Engineer: The target is 8-oxo-dGTP diphosphatase from Pseudomonadota.

Target sequence: MVRTTEGRFAISLLENRENALLFLKRAPGARLGADLWGFPAGHIEPGEGPEACALREIHEEIGDDCRILLLNRLGPVRDTFYGGVFEIHLFHYRWHGGVVSLNDEHSAYAWVERDDYRAYPVMDGIDEDIAYFGIWPRRYLNADRLPR

Starting minibinder: NEEELEDFMDAMRRHMENIEEVLEEAEENGGEGIEDTIEELIQIIERMIRIIKTFIKQVRESQ

Modelled complex:
């Protein structure tokens, strides 16, 4: 059975040389996940390719002074936490340096190491995103938040 | 370029370590849960294939 698509999104996992992932804390006024941690992400615009969207959202949310190289991508996949109505495109970049310069959509950022990850209050779907790329072994993730 | 190659090699090495870990756990368990083990190995290999394809595209675009 084919489900309807209510939106298309690009999500970017930026990994540095220390195996840490860049997390952004959503602003207190965010409509979804206020004060929760997540990845750079945004809606794919009509006529826009998924990778072009990923790069645009990264530049908008963390600034233009970042050097990244693509390692892997996955998609389209259906979301697990919103009824499968969202088409998601995932991107895994290696971070080679630069300066994180947040816009007003996020209030903080952190390079989160796998050992510290479970202390962060994260949005739904973040564990699944990490698992898709195998960036950290599954034992470092929140098992109760992974789809079965 | 040299950064792309280093990223590729690091990613491949990490996935090779994951394969070794999965095999070690299966050996310690006496082969218990072999279907889950095989599925996990397939997922790692599929990720490695995608990384290889991404790297080949980058090499072609650099020439």
């Amino acid at each position: 059975m084919v489900r309807t698509t209510e939106g298309r999104f690009a999500i970017s996992l930026l990994e540095n040389r220390e195996n840490a992932l860049l997390f952004l804390k959503r602003a207190p006024g965010a409509r979804l996940g206020a004060d929760l941690w997540g990845f750079p992400a945004g809606h794919i615009e009509p006529g826009e390719g998924p990778e072009a969207c990923a790069l645009r959202e990264i530049h908008e949310e963390i600034g233009d002074d970042c050097r990244i190289l693509l390692l892997n991508r996955l998609g389209p996949v259906r979301d697990t936490f919103y009824g499968g109505v969202f088409e998601i495109h995932l991107f895994h970049y290696r971070w080679h340096g630069g300066v994180v310069s947040l816009n007003d959509e996020h209030s903080a950022y952190a390079w989160v190491e796998r050992d510290d990850y479970r202390a962060y209050p994260v949005m739904d779907g973040i564990d699944e995103d990490i698992a898709y790329f195998g960036i950290w072994p599954r034992r470092y993730l929140n098992a109760d938040r992974l789809p079965r | 370029n040299e950064e792309e190659l280093e990223d590729f090699m690091d990613a491949m090495r990490r996935h090779m370590e994951n394969i070794e870990e999965v095999l070690e756990e299966a050996e310690e368990n006496g082969g218990e849960g072999i279907e889950d083990t095989i599925e996990e190995l397939i997922q790692i290999i599929e990720r490695m294939i995608r990384i290889i394809k991404t790297f080949i595209k980058q090499v072609r675009e650099s020439q």

Analyst: Every structure and outcome here comes from prediction, and none is measured.

Engineer: What does changing binder arginine 14 to phenylalanine do?

Analyst: Predicted affinity falls sharply. Arg14 forms a salt bridge with target Glu15 and rests against Asn19, though near the like-charged Arg94. The mutant has no reliable placement, perhaps because phenylalanine cannot replace that polar pairing.

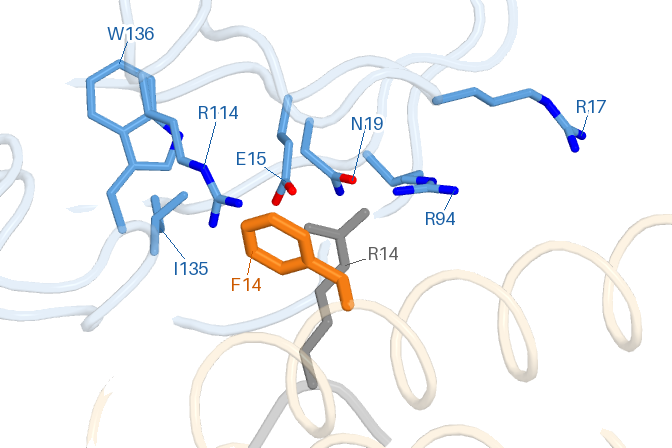
Arginine 14 to phenylalanine, old side chain gray and new orange, with target residues including Glu15, Asn19 and Arg94 in blue. Only one of the repeated predictions is pictured each time, with dashes for its possible hydrogen bonds; some don't hold up in repeat predictions, and the text doesn't count them.

Engineer: How about glutamine 43 to tyrosine, isoleucine 45 to valine and arginine 47 to valine?

Analyst: This mutant ranks far higher and becomes the current lead. Gln43 has no stable partner, whereas Tyr43 lies against target Ala131 and Tyr132, hydrogen bonding to the latter's backbone. Val47 gives up arginine's bonds to that backbone stretch but keeps contact with target Phe133, a suitable neighbour for a nonpolar side chain. Position 45 stays off the interface. Binder Glu21 and Glu25 also gain contacts with target Tyr140 and Arg139, respectively. No single mutation can take the credit.

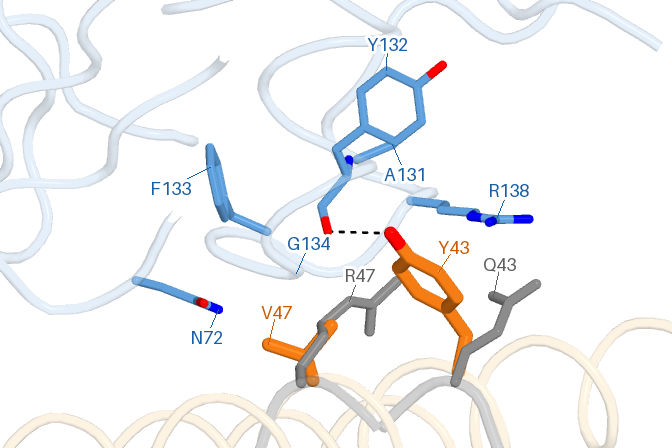
Arginine 47 to valine and glutamine 43 to tyrosine, beside target Ala131, Tyr132 and Phe133.

Engineer: And alanine 11 to tryptophan, asparagine 18 to aspartate and threonine 54 to methionine?

Analyst: The modelled interface deteriorates badly. In the current lead, Ala11 sits against target Leu71, which binder Thr54 grazes, and Asn18 hydrogen bonds to the target backbone at Gly134 and Ile135. The mutant cannot be placed with confidence. Added bulk or the loss of asparagine's hydrogen bond donor could be responsible.

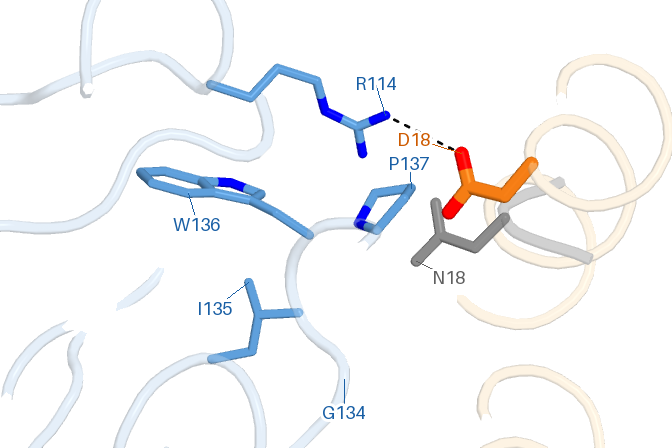
Asparagine 18 to aspartate, near target Gly134, Ile135 and Pro137.

Engineer: What about glutamate 3, isoleucine 51 and threonine 54, each to asparagine?

Analyst: Together they are predicted to be strongly deleterious. Glu3 pairs with target Arg67, Ile51 leans on target Asn72, and Thr54 makes only light contact. No dependable complex emerges for the mutant, so the cause is unresolved.

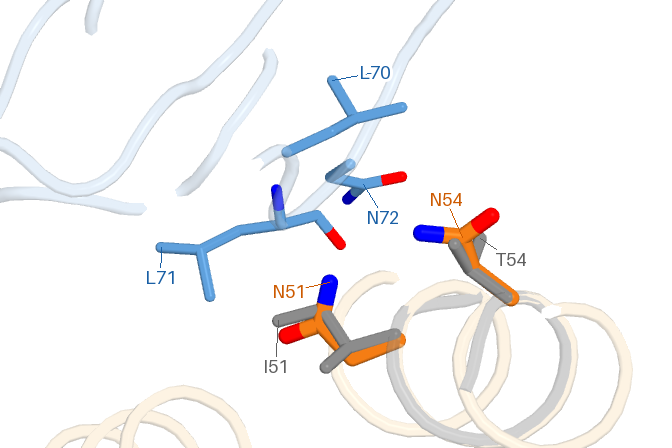
Threonine 54 and isoleucine 51 to asparagine, overlaid on the earlier pose beside target Leu70, Leu71 and Asn72.

Engineer: Glutamate 4 to methionine, aspartate 7 to asparagine and glutamate 21 to aspartate?

Analyst: That ranks far lower. In the current lead, Glu4 touches target Leu69, Asp7 meets target Arg94 and His96, and Glu21 forms salt bridges with target Arg114 and Arg139. None of the replacements holds a stable contact, and the damage cannot be assigned to one of them.

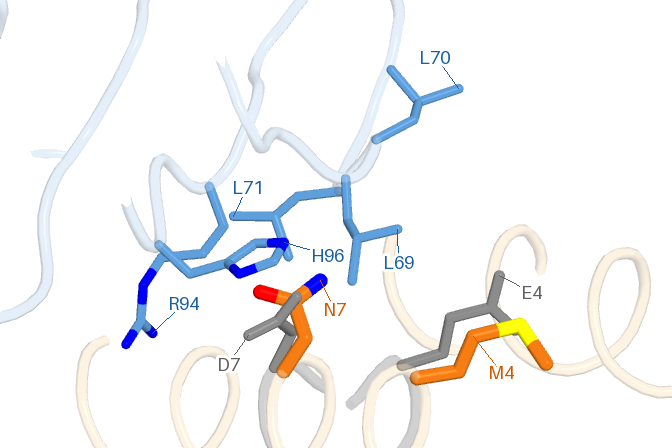
Aspartate 7 to asparagine and glutamate 4 to methionine, with target Leu69, Arg94 and His96.

Engineer: What comes of glutamate 6 to tyrosine, arginine 14 to histidine and glutamate 40 to arginine?

Analyst: Predicted affinity drops steeply, and the binder's placement becomes uncertain. Beforehand, Glu6 pairs with target Arg17, Arg14 touches target Asn19, and Glu40 bonds to the backbone of target Arg138. Removing acids beside target arginines plausibly hurts, especially when one becomes positive.

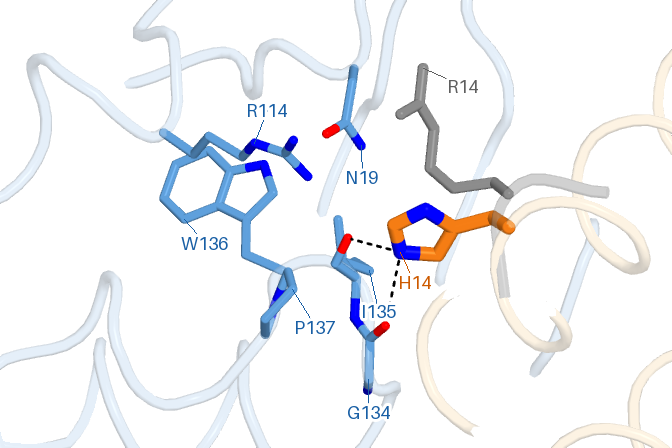
Arginine 14 to histidine, with target Asn19, Ile135 and Trp136.

Engineer: And histidine 15 to glutamine alone?

Analyst: It ranks much lower. His15 hydrogen bonds to the target backbone at Phe133 and Gly134. Gln15 bonds to the backbone of target Leu71 instead, and binder Glu25 loses target Arg139. This suggests histidine helps set the helix's position in a way glutamine does not.

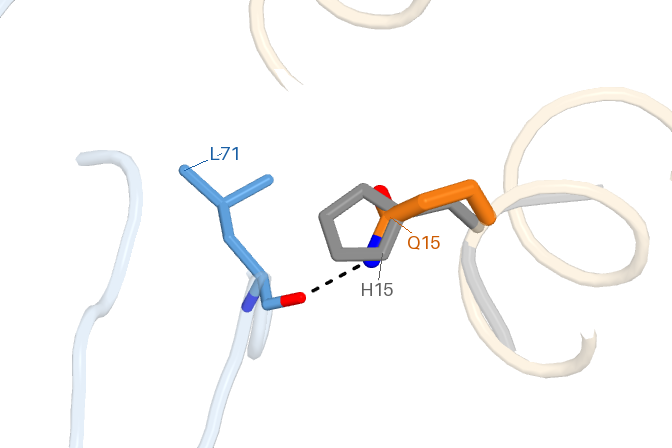
Histidine 15 to glutamine near target Leu71, with the old binder overlaid on the new pose.

Engineer: Alanine 11 to arginine, histidine 15 to tyrosine and tyrosine 43 to tryptophan?

Analyst: The modelled interface deteriorates. Arg11 keeps alanine's contact with target Leu71 and adds a salt bridge to Glu15. Tyr15 retains the backbone bond to target Phe133 but not Gly134, while Trp43 bonds to target Ala131 instead of Tyr132. Binder Glu3 loses target Arg67. The new charge pair apparently does not offset the other changes.

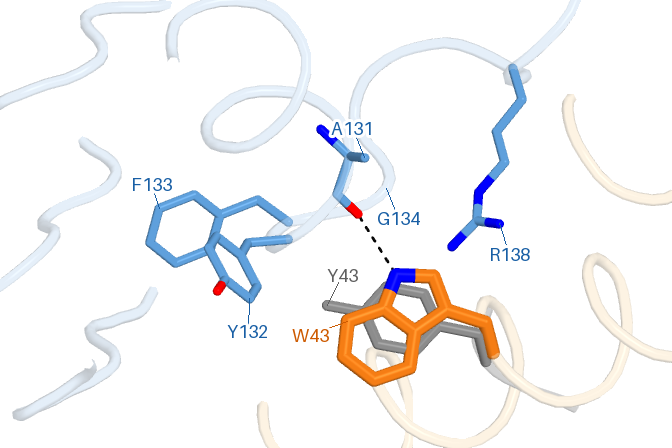
Tyrosine 43 to tryptophan, beside target Ala131 and Tyr132.

Engineer: How do arginine 14 to glutamate, glutamate 21 to glutamine and valine 47 to glutamine fare?

Analyst: Predicted affinity falls. Glu14 pairs with target Arg94 but approaches the like-charged Glu15. Gln21 rests on target Pro137, without the bridges to Arg114 and Arg139. Gln47 adds hydrogen bonds to target Asn72 and Tyr132, while binder Arg50 loses its bond to the latter. A poorer charge match is a plausible explanation.

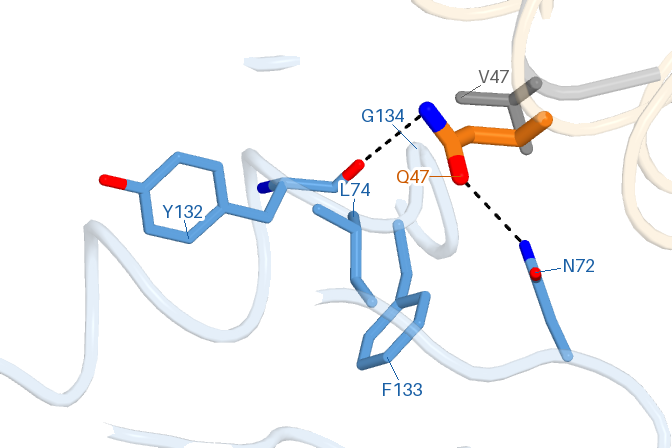
Valine 47 to glutamine, among target Asn72, Tyr132 and Phe133.

Engineer: Aspartate 7 to valine, histidine 15 to leucine and glutamate 40 to tyrosine?

Analyst: These are predicted to be deleterious. Val7 still touches target Arg94 and His96, Leu15 only brushes target Gly134, and Tyr40 stays against target Arg138. The hydrogen bonds of all the original residues disappear, so packing alone seems a poor substitute.

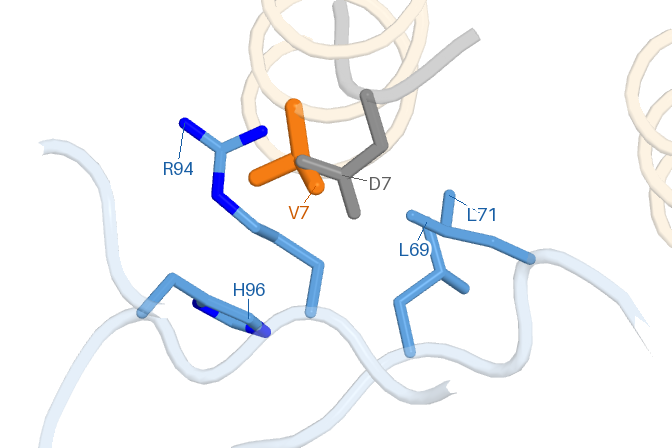
Aspartate 7 to valine, by target Leu69, Arg94 and His96.

Engineer: What about glutamate 6 to glutamine, aspartate 7 to threonine and glutamate 21 to tryptophan?

Analyst: The mutant ranks far lower and docks differently. Positions 6 and 7 let go of target Arg17, Arg94 and His96, and Trp21 lies on target Leu69 and His96 instead of pairing with Arg114 and Arg139. The lost acids may help orient the binder.

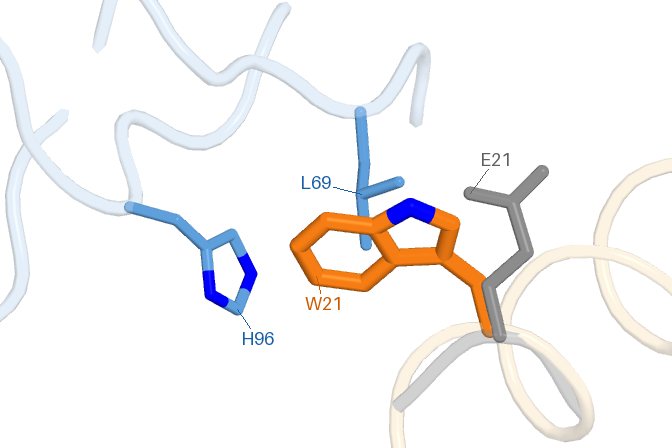
Glutamate 21 to tryptophan near target Leu69 and His96, with the old binder overlaid on the new pose.

Engineer: Glutamate 6 to aspartate, arginine 14 to glycine and glutamate 21 to glycine?

Analyst: Predicted affinity falls a long way, with no convincing docked arrangement. The acid that reaches target Arg17 is shortened, and the side chains meeting target Asn19, Arg114 and Arg139 are removed. Glycine may also destabilize the helix.

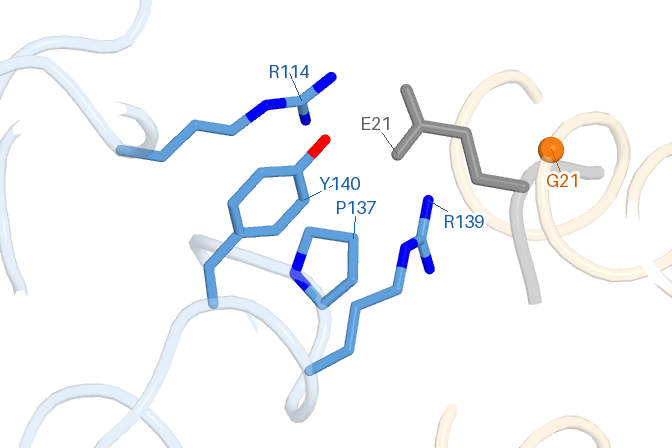
Glutamate 21 to glycine, with target Arg114, Arg139 and Tyr140.

Engineer: And lysine 57 to glutamate?

Analyst: It is predicted to be neutral, and the current lead stands. Neither side chain engages the target consistently, which probably explains why reversing the charge matters so little.

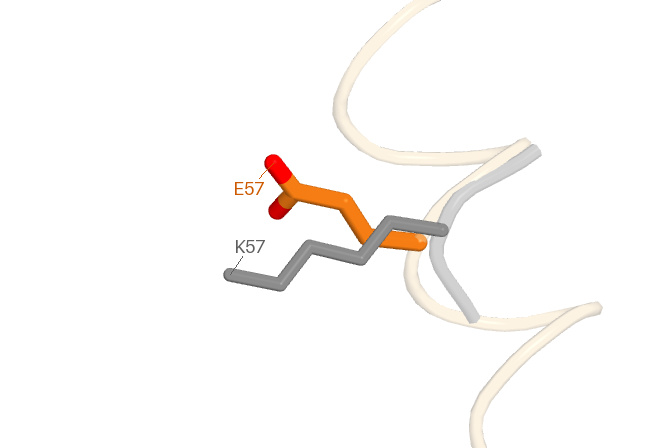
Lysine 57 to glutamate, with no target residue near enough to draw.

Engineer: Methionine 16 to leucine, glutamate 21 to aspartate and lysine 57 to glutamate?

Analyst: The modelled interface improves, making this the current lead. Asp21 keeps glutamate's bridges to target Arg114 and Arg139 and its hydrogen bond to Tyr140, and now also nestles against Pro137 and Tyr140. Binder Arg14 gains a bond to the backbone of target Arg17, while binder Glu3 loses its salt bridge. Positions 16 and 57 remain off the interface. The shorter acid may fit more snugly, but it also appears in an earlier mutant that ranks far lower, and Leu16 could contribute indirectly.

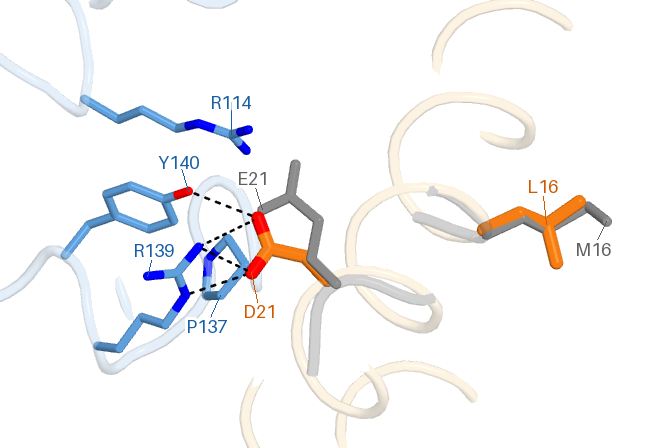
Glutamate 21 to aspartate and methionine 16 to leucine, with target Arg114, Pro137, Arg139 and Tyr140.

Engineer: What does arginine 14 to valine do?

Analyst: It ranks lower. Arg14 bonds to the backbone of target Arg17 and lies along Asn19, whereas Val14 merely skims target Glu15 and Asn19. Valine seems to lack the reach and hydrogen bonding this site favors.

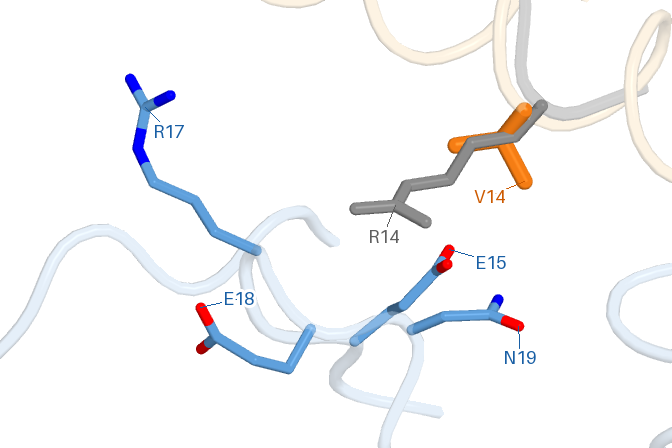
Arginine 14 to valine, near target Glu15, Arg17 and Asn19.

Engineer: And tyrosine 43 to glutamate?

Analyst: Predicted affinity rises, and this becomes the current lead. Tyrosine's packing and backbone bond with target Tyr132 give way to a salt bridge with target Arg138. The charge pair appears to be worth more, even though binder Glu4 loses touch with target Leu69.

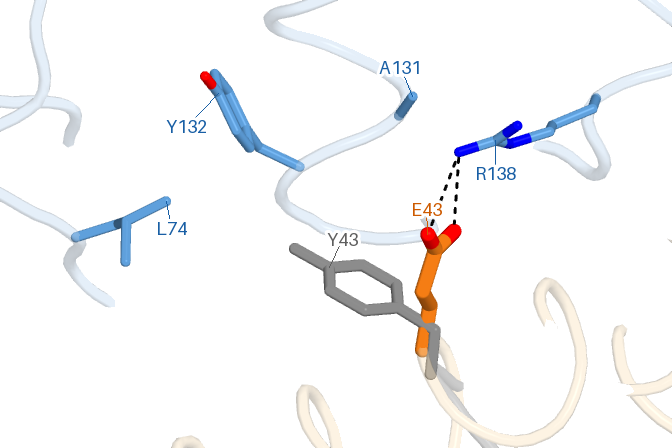
Tyrosine 43 to glutamate, with target Tyr132 and Arg138.

Engineer: Which design ranks highest overall?

Analyst: That one, far above the start and with a confidently predicted interface. It carries methionine 16 to leucine, glutamate 21 to aspartate, glutamine 43 to glutamate, isoleucine 45 to valine, arginine 47 to valine and lysine 57 to glutamate.

Final sequence: NEEELEDFMDAMRRHLENIEDVLEEAEENGGEGIEDTIEELIEIVEVMIRIIKTFIEQVRESQ

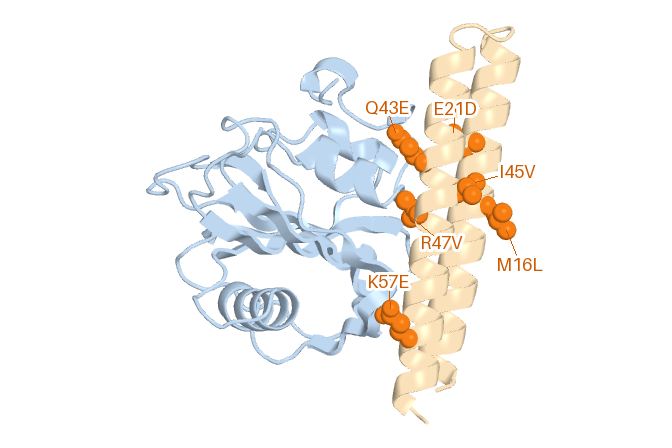
The whole final complex, target pale blue and binder pale orange, with side chains that differ from the start as orange spheres.

Engineer: What does this target want from a binder?

Analyst: The predictions favor acids facing its arginines: binder Asp21 at target Arg114 and Arg139, binder Glu40 and Glu43 at target Arg138, and binder Asp7 and Asp10 around target Arg94. They also favor hydrogen bonds from binder His15 and Asn18 to the target backbone between Phe133 and Ile135, and a long, positive Arg14 reaching target Glu15, Arg17 and Asn19. Compact side chains cover the nonpolar spots, with binder Ala11 and Thr54 on target Leu71 and binder Val47 on target Phe133.

Single mutations support Arg14, His15 and Glu43 most directly, while the rest is inferred from combined changes and modelled contacts. The predictions argue against replacing Arg14 or His15, removing the charge at position 7 or 21, or trading hydrogen bonds for nonpolar bulk at positions 7, 15 and 40.